Engineer: This site on the chi subunit of bacterial DNA polymerase III sets aromatic and aliphatic side chains beside acidic ones and open loop backbone. A binder has to cover the greasy parts without leaving the polar groups unpartnered.

The target sequence is: MTRVDFYFNADDKAEVARKLAAKAYQAGQCALLYTADERLAGELDEGLWTAQPLAFIPHVRCGHPQAAATPILIGASDEGLKTHDLLINLADERPPQFSRFERLIEIVSRDPADRERARERYRFYQERGYPLHNVDLDKKNSR

The starting minibinder, 77 residues long, is: LKVEYDPPDGWWYFKWIDSRGRPLRVKFRYDPRRDRVEEIKIRQRLEGGSIPLDPEQERALFAEIERLALEEVRRQQ

Predicted complex (target, then binder):
């Protein structure tokens, strides 16, 4: 059953997501950075190349010919993902594929509207009995 | 060519643009006792991604990368 982790008080969702993707890669896992927003997908791609240059994280967009050989994917499809270890949600909706994954990470900013939408998703998982775990980014720097 | 060292991870690294103009990132370890470059890893920049080079391209670049890396590490020692 998918474990759901809520990372809240995020100042920069893309930075949090990139750090989590790096940890997954170092652990030998595959991850999908879930977004349908092309601007955010570009920001994630550029950040993985520039902000963490020594991590050497291989990544491509969903649908790229190299997707089947690449552990980190960016987009809204799990086609080509080798193993369903980690889904990192960067959308404001529940990813329809989330239950295929071992772990779902939700990232919540400080914005009140974002918190309200995240609270609705939290209720959805809680009411259905998914294991939930909360991470307060103010009390703990990401690993 | 600007080669840098990252003490927490023990990697040396640099950027390099190949003959086709593709941005590459290279990292390696250096064994000061043997004065040798080891564990060379290369990543190729794509539109919307970053992946390893295919093995044949990687092999073709190893000798040149090893020479450049070693030359720069020695210069910084």
């Amino acid at each position: 059953m998918t474990r759901v982790d809520f990372y809240f008080n995020a100042d920069d969702k893309a930075e949090v997501a990139r750090k989590l993707a790096a940890k997954a890669y170092q652990a030998g896992q595959c991850a999908l950075l879930y977004t349908a927003d092309e601007r955010l997908a570009g920001e994630l791609d550029e950040g993985l190349w520039t902000a963490q240059p020594l991590a050497f994280i291989p990544h491509v967009r969903c649908g790229h010919p190299q997707a089947a050989a690449t552990p980190i994917l960016i987009g809204a499809s799990d086609e080509g993902l080798k193993t369903h270890d980690l889904l990192i949600n960067l959308a404001d909706e529940r990813p329809p594929q989330f239950s295929r994954f071992e772990r779902l990470i939700e990232i919540v900013s400080r914005d009140p509207a974002d918190r309200e939408r995240a609270r609705e998703r939290y209720r959805f998982y809680q009411e259905r009995g998914y294991p939930l775990h909360n991470v307060d980014l103010d009390k703990k720097n990401s690993r | 060519l600007k080669v840098e060292y990252d003490p927490p991870d023990g990697w040396w690294y640099f950027k390099w643009i190949d003959s086709r103009g593709r941005p590459l990132r290279v990292k390696f370890r250096y064994d000061p006792r043997r004065d040798r470059v080891e564990e060379i890893k290369i990543r190729q920049r794509l539109e919307g991604g970053s992946i390893p080079l295919d093995p044949e391209q990687e092999r073709a670049l190893f000798a040149e990368i090893e020479r450049l890396a070693l030359e720069e590490v020695r210069r910084q020692q």

How do they meet?

Analyst: Every structure and outcome here comes from computational prediction, with nothing measured in a lab. The binder's strands lie across the target's Trp49, on a helix, and Leu54 and Phe56, on a loop. Binder Arg45 pairs with target Asp45 and Glu46, while binder Ser50 and target His59 are hydrogen-bonded backbone to backbone. Each trial is compared with the baseline, the best design so far.

Engineer: What does V26K do to the binder?

Analyst: It is strongly disfavored by the calculation. Binder Val26, on strand 3, only grazes target Phe56, and with lysine there is no reliable model of the complex. That marginal contact hardly explains the result, though a charge here may disturb the binder's own packing. Valine stays.

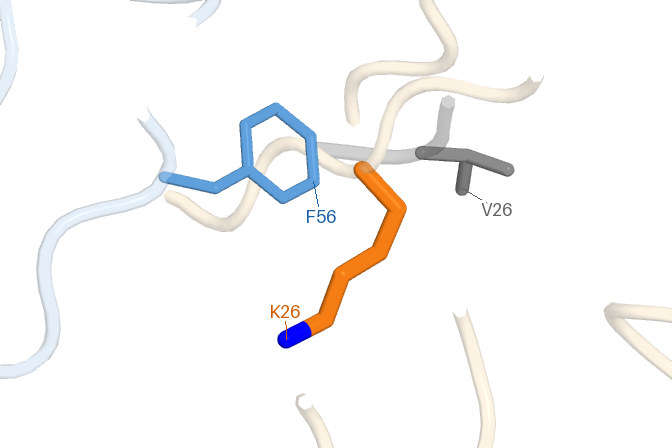
V26K is laid onto the earlier design's pose near target Phe56, with the old side chain gray, the new one orange and target residues blue. These views use one predicted model apiece and draw its polar contacts as dashes; the text counts only contacts that most of the models share.

Engineer: And S50A+I51L?

Analyst: The pair comes out ahead in the prediction and becomes the baseline. On strand 6, Ala50 keeps serine's contact with target Trp49 and its backbone bond to His59. Where Ile51 rests against target Gln66, Leu51 also reaches Pro58, Val60 and Thr70. The wider packing may help, but neither swap can be credited separately.

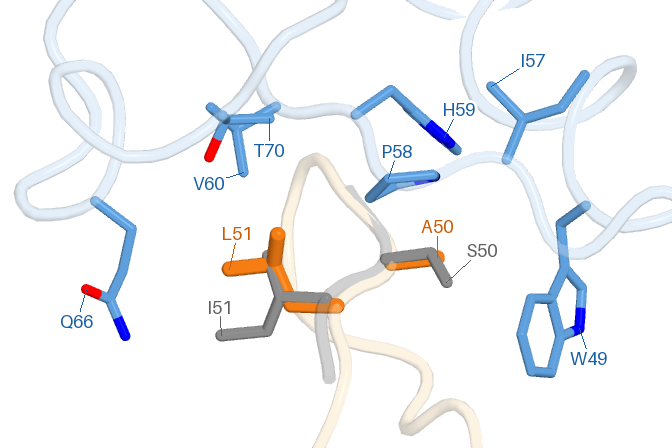
S50A+I51L is shown with target Trp49, Pro58, His59, Val60, Gln66 and Thr70.

Engineer: What about A50V?

Analyst: Predicted affinity decreases, so alanine remains. Valine preserves the Trp49 contact and the backbone bond, and adds packing against target His59. However, binder Leu51 loses touch with target Pro58 and Thr70, suggesting that the branched side chain nudges its neighbor out of place.

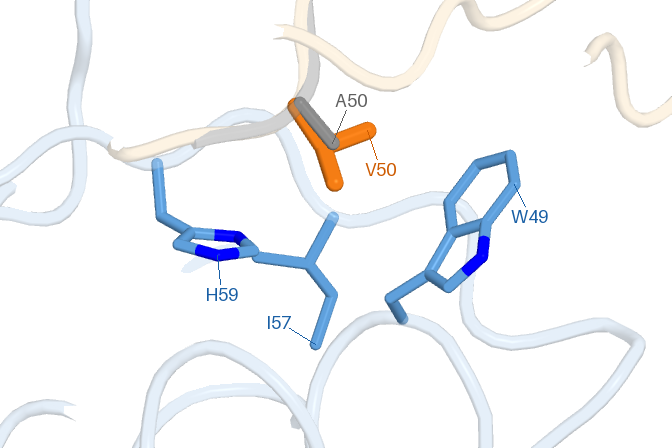
A50V appears beside target Trp49, Ile57 and His59.

Engineer: How does R43I+G49N fare?

Analyst: The predicted effect is strongly negative, and neither swap is kept. In the baseline, Arg43 on strand 5 lies against target Phe56 and hydrogen-bonds to its backbone and to Tyr25. The backbone of binder Gly49 bonds to target Asp45. The variant cannot be placed with confidence, and either swap, or both, could be responsible.

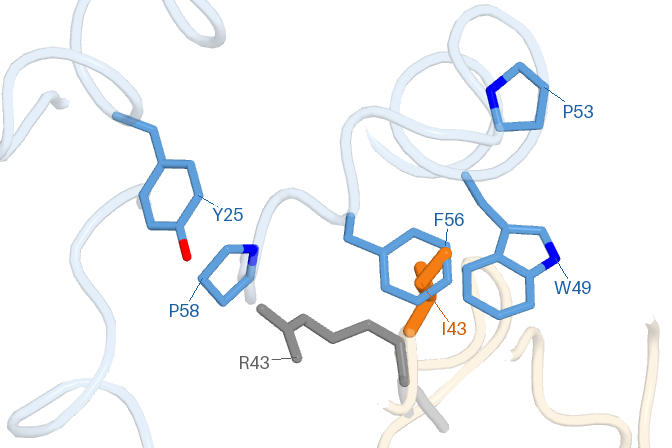
R43I is overlaid on the earlier pose among target Tyr25, Trp49, Pro53, Phe56 and Pro58.

Engineer: What happens with P52L?

Analyst: Predicted affinity increases, and Leu52 joins the baseline. Proline at this strand 6 position just brushes target Pro58, whereas leucine packs against both Phe56 and Pro58, plausibly covering more nonpolar surface. Other contacts shift too. Binder Arg43 trades its bond to the Phe56 backbone for one to the Trp49 backbone, binder Arg25 leaves target Pro53, and binder Gly48 loses a backbone bond with target Arg61.

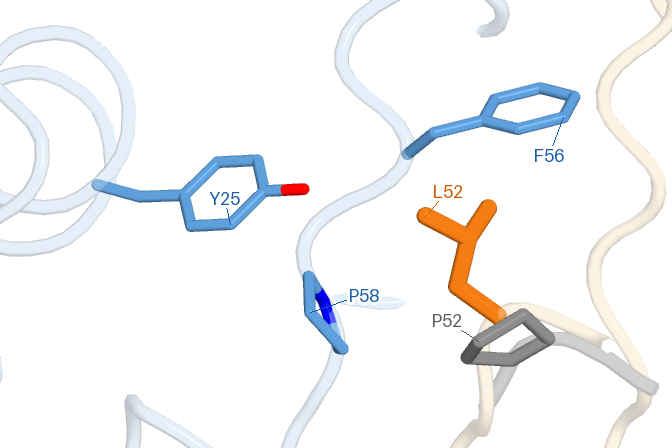
P52L is shown with target Tyr25, Phe56 and Pro58.

Engineer: And R43L on that baseline?

Analyst: It comes out far behind in the prediction and is set aside. Binder Arg43 now bonds to the backbone of target Leu48 and Trp49 and lies against Trp49 and Phe56. Leucine's side chain cannot make those bonds, but with no dependable structure for the variant, their loss is not established as the cause.

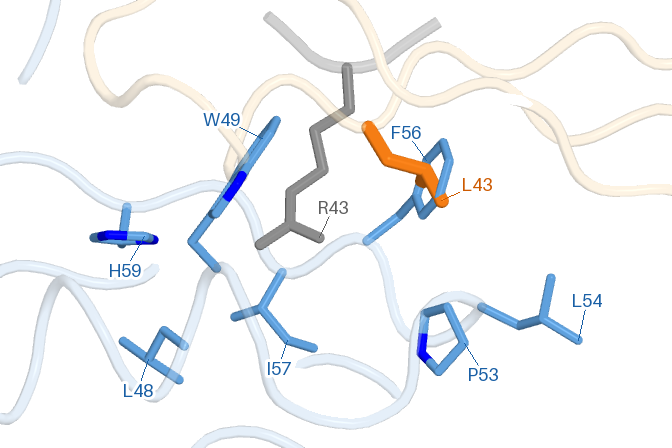
R43L is superimposed on the earlier pose near target Leu48, Trp49 and Phe56.

Engineer: What does P23R give?

Analyst: It is computed to be highly unfavorable, so proline stays. Binder Pro23, on strand 3, has only a glancing contact with target Trp49, and the arginine variant has no convincing placement. The contacts leave this unexplained, although proline may help set the strand's shape.

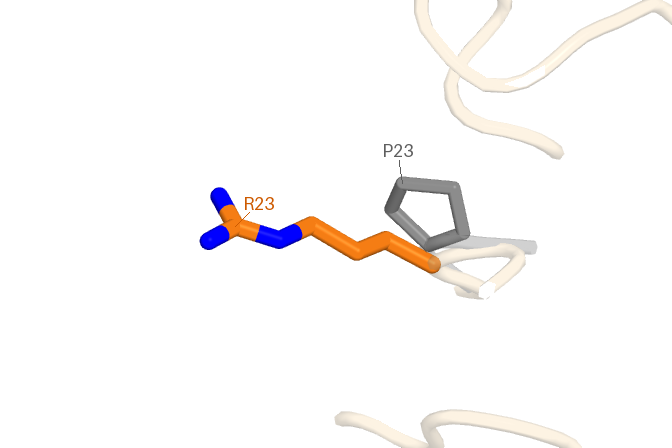
P23R is laid onto the earlier pose, with no target residue close enough to draw.

Engineer: How about G48W?

Analyst: Predicted affinity decreases sharply, and the baseline holds. Binder Gly48 sits in a loop that skims target Asp45, His59, Val60 and Arg61. No trustworthy complex emerges with tryptophan. Perhaps the large ring lacks room, or the loop needs backbone angles that glycine adopts most easily.

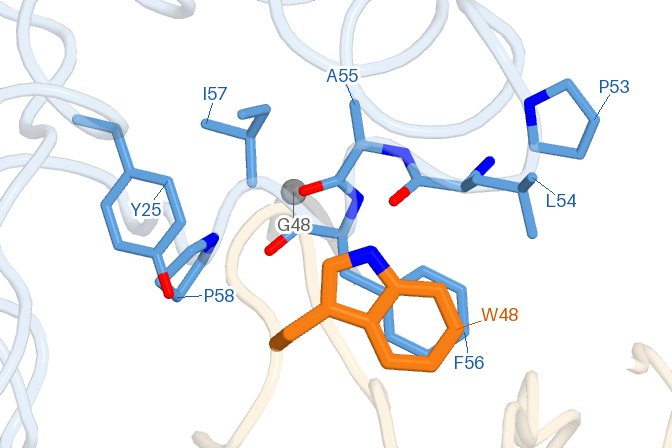
G48W is overlaid on the earlier pose, with target Tyr25 and Pro53 through Pro58.

Engineer: What is the effect of R45Y?

Analyst: The calculation disfavors it. Tyrosine on strand 5 still leans on target Trp49, but gives up arginine's salt bridges to Asp45 and Glu46. Binder Asp6 and Tyr13 also let go of target Leu54, and new contacts, such as binder Leu46 against target His64, apparently do not compensate. A positive charge seems to suit this acidic stretch of helix, and Arg45 is retained.

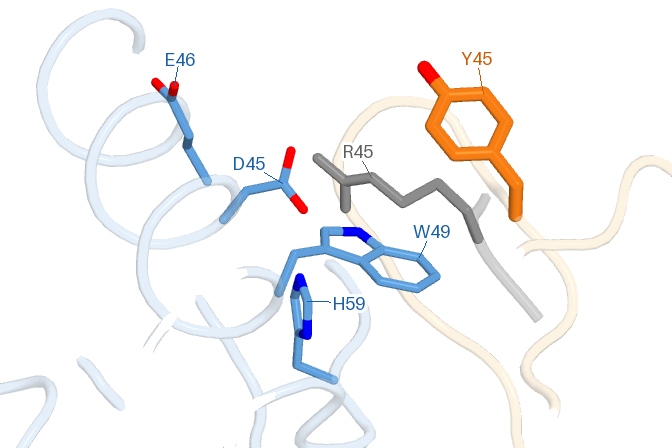
R45Y appears with target Asp45, Glu46, Trp49 and His59.

Engineer: And R43L+L51I?

Analyst: The predicted effect is positive, making this the baseline. Leu43 gives up arginine's hydrogen bonds but packs against target Trp49, Phe56 and Pro58, a fitting surface for a hydrocarbon side chain. Binder position 51 touches target Gln66 both before and after. Since R43L alone falls far behind, its effect evidently depends on the residue at 51, in a way the contacts do not explain.

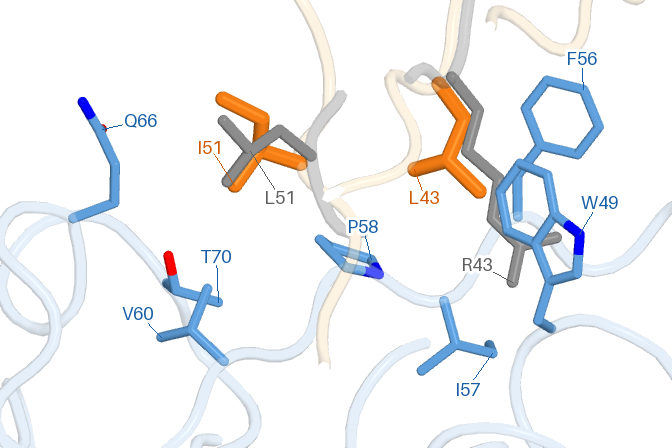
R43L+L51I is shown with target Trp49, Phe56, Pro58, Val60, Gln66 and Thr70.

Engineer: What about D9S?

Analyst: It is favored by the calculation and carried forward. Asp9, in a binder loop, has no stable contact with the target, and serine only just reaches target Leu54. So faint a contact explains little. Removing the charge or altering the loop's shape might matter instead.

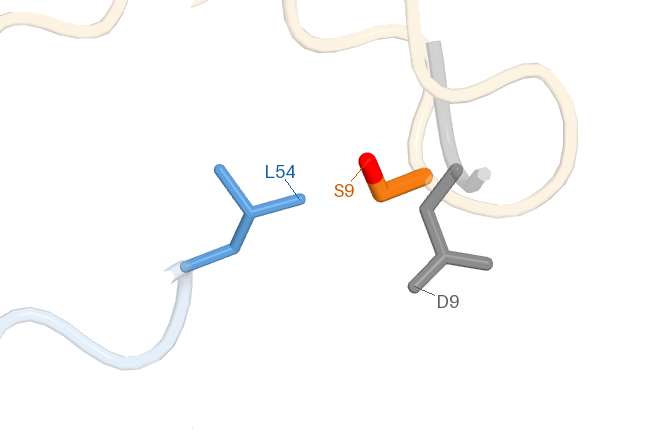
D9S is shown near target Leu54.

Engineer: How does I42L do?

Analyst: It comes out far behind in the prediction, so isoleucine stays. Binder Ile42, on strand 5, scarcely meets target Phe56, yet the leucine variant yields no reliable binding arrangement. Beta-branched residues generally suit strands, so isoleucine may be supporting the sheet that presents the interface.

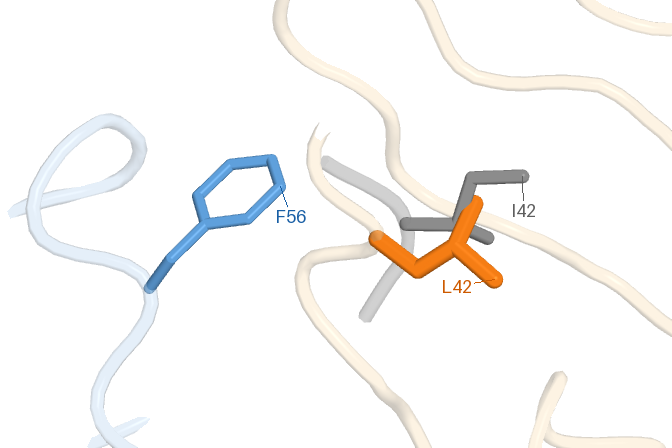
I42L is superimposed on the earlier pose beside target Phe56.

Engineer: And R25K?

Analyst: Predicted affinity is essentially unchanged, and the baseline keeps arginine. From strand 3, either residue bonds to the backbone of target Trp49 and lies against Trp49 and Phe56. Lysine drops the Pro53 contact, while binder Lys27 gains packing on target Leu54 and binder Leu43 on target Pro58. Either long chain with a donor at its tip seems adequate.

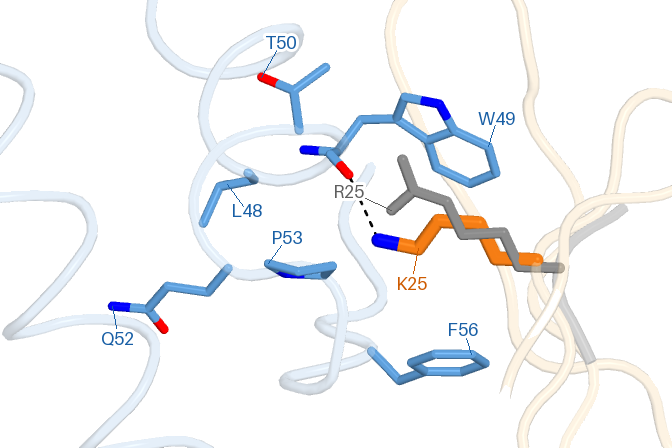
R25K appears among target Trp49, Pro53 and Phe56.

Engineer: What does K27M do?

Analyst: It is computed to be unfavorable and is not kept. Binder Lys27, on strand 3, rests on target Phe56 and hydrogen-bonds to the Leu54 backbone. Methionine keeps the packing but cannot donate that bond, which is a likely cost. Binder Lys41 also loses Phe56, although binder Arg25 gains bonds to the backbone of target Gln52 and Pro53.

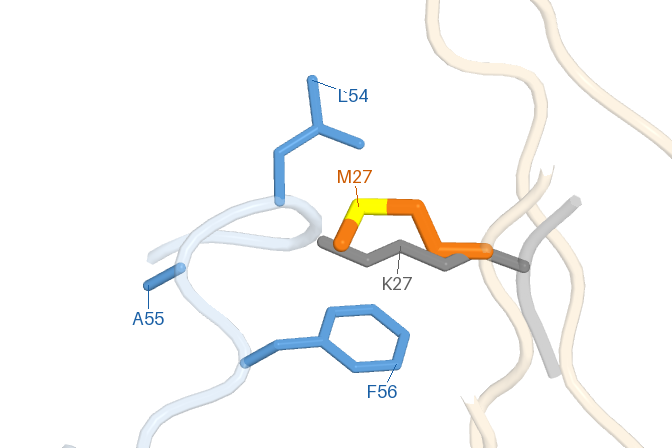
K27M is shown with target Leu54, Ala55 and Phe56.

Engineer: What comes of R25L+I51V?

Analyst: Predicted affinity decreases, leaving the baseline as it is. Leu25 covers target Trp49, Pro53 and Phe56 as arginine does, but lacks the bond to the Trp49 backbone. Val51, like isoleucine, touches target Gln66. The missing bond is a plausible cause, but this trial cannot separate it from the shorter side chain at 51.

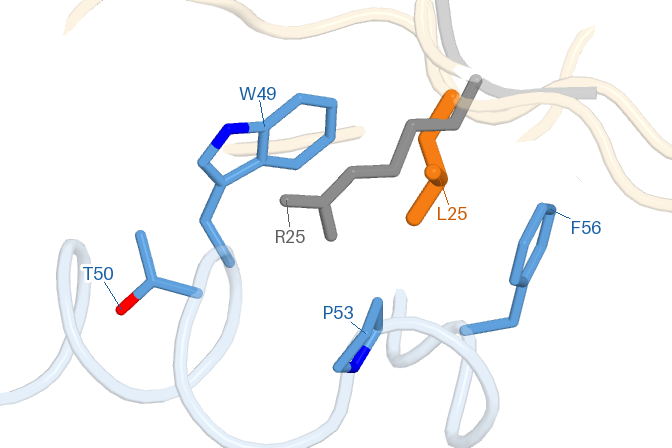
R25L appears beside target Trp49, Thr50, Pro53 and Phe56.

Engineer: And K27I?

Analyst: The predicted effect is negative, so lysine remains. Isoleucine keeps contact with target Phe56 and, like methionine, loses the bond to the Leu54 backbone. Nearby, target Pro53 gains contact with binder Tyr13 and loses it with Arg25. With both a flexible and a branched nonpolar residue falling behind, lysine's charged tip probably matters.

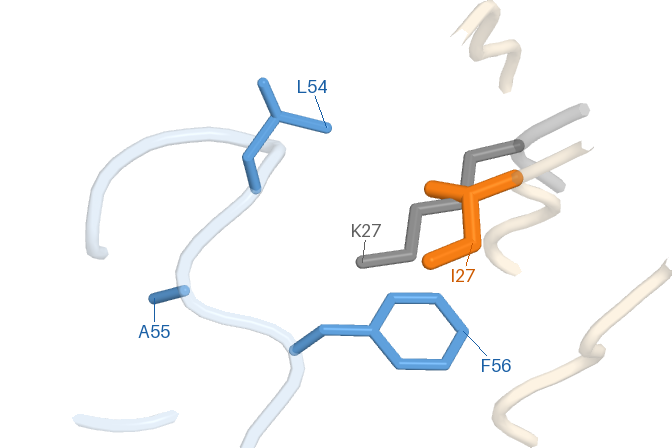
K27I is shown with target Leu54, Ala55 and Phe56.

Engineer: Which design ranks highest overall?

Analyst: The one carrying D9S+R43L+S50A+P52L, with position 51 back at its starting isoleucine. It comes out far ahead of the start in the prediction, and its interface is modelled with confidence.

Its sequence is: LKVEYDPPSGWWYFKWIDSRGRPLRVKFRYDPRRDRVEEIKILQRLEGGAILLDPEQERALFAEIERLALEEVRRQQ

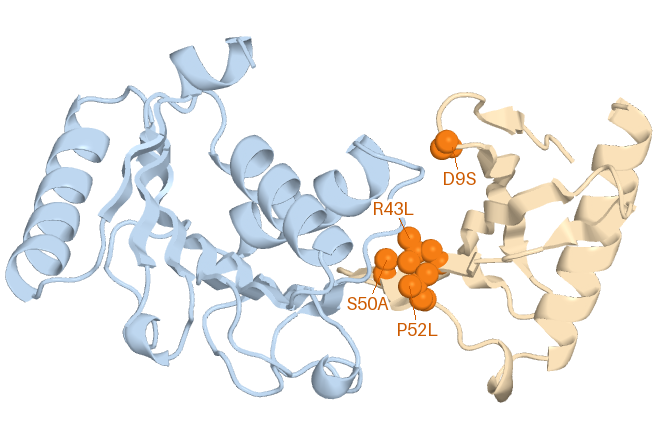
The whole final complex is shown with the target pale blue, the binder pale orange and the side chains that differ from the start as orange spheres.

Engineer: So what does this target want from a binder?

Analyst: The predictions favor nonpolar cover over target Trp49, Phe56 and Pro58, supplied by binder Leu43 and Leu52, with a small Ala50 where the backbone pairs with target His59. Leu43 is favored alongside Ile51, which meets target Gln66, but not alongside Leu51, so those positions are best judged together. Binder Lys41 adds packing on Phe56, while binder Asp6 and Tyr13 cover target Leu54.

Around that patch, they favor long, positive side chains that both pack and make polar contacts: Arg45 for the target's Asp45 and Glu46, Lys27 for its Leu54 backbone, and arginine or lysine at 25 for its Trp49 backbone.

They disfavor valine at binder position 50, tyrosine at 45, and methionine or isoleucine at 27. They also favor keeping the binder's Pro23, Val26, Ile42 and Gly48, which hardly touch the target, yet where each swap tried carries a large predicted cost.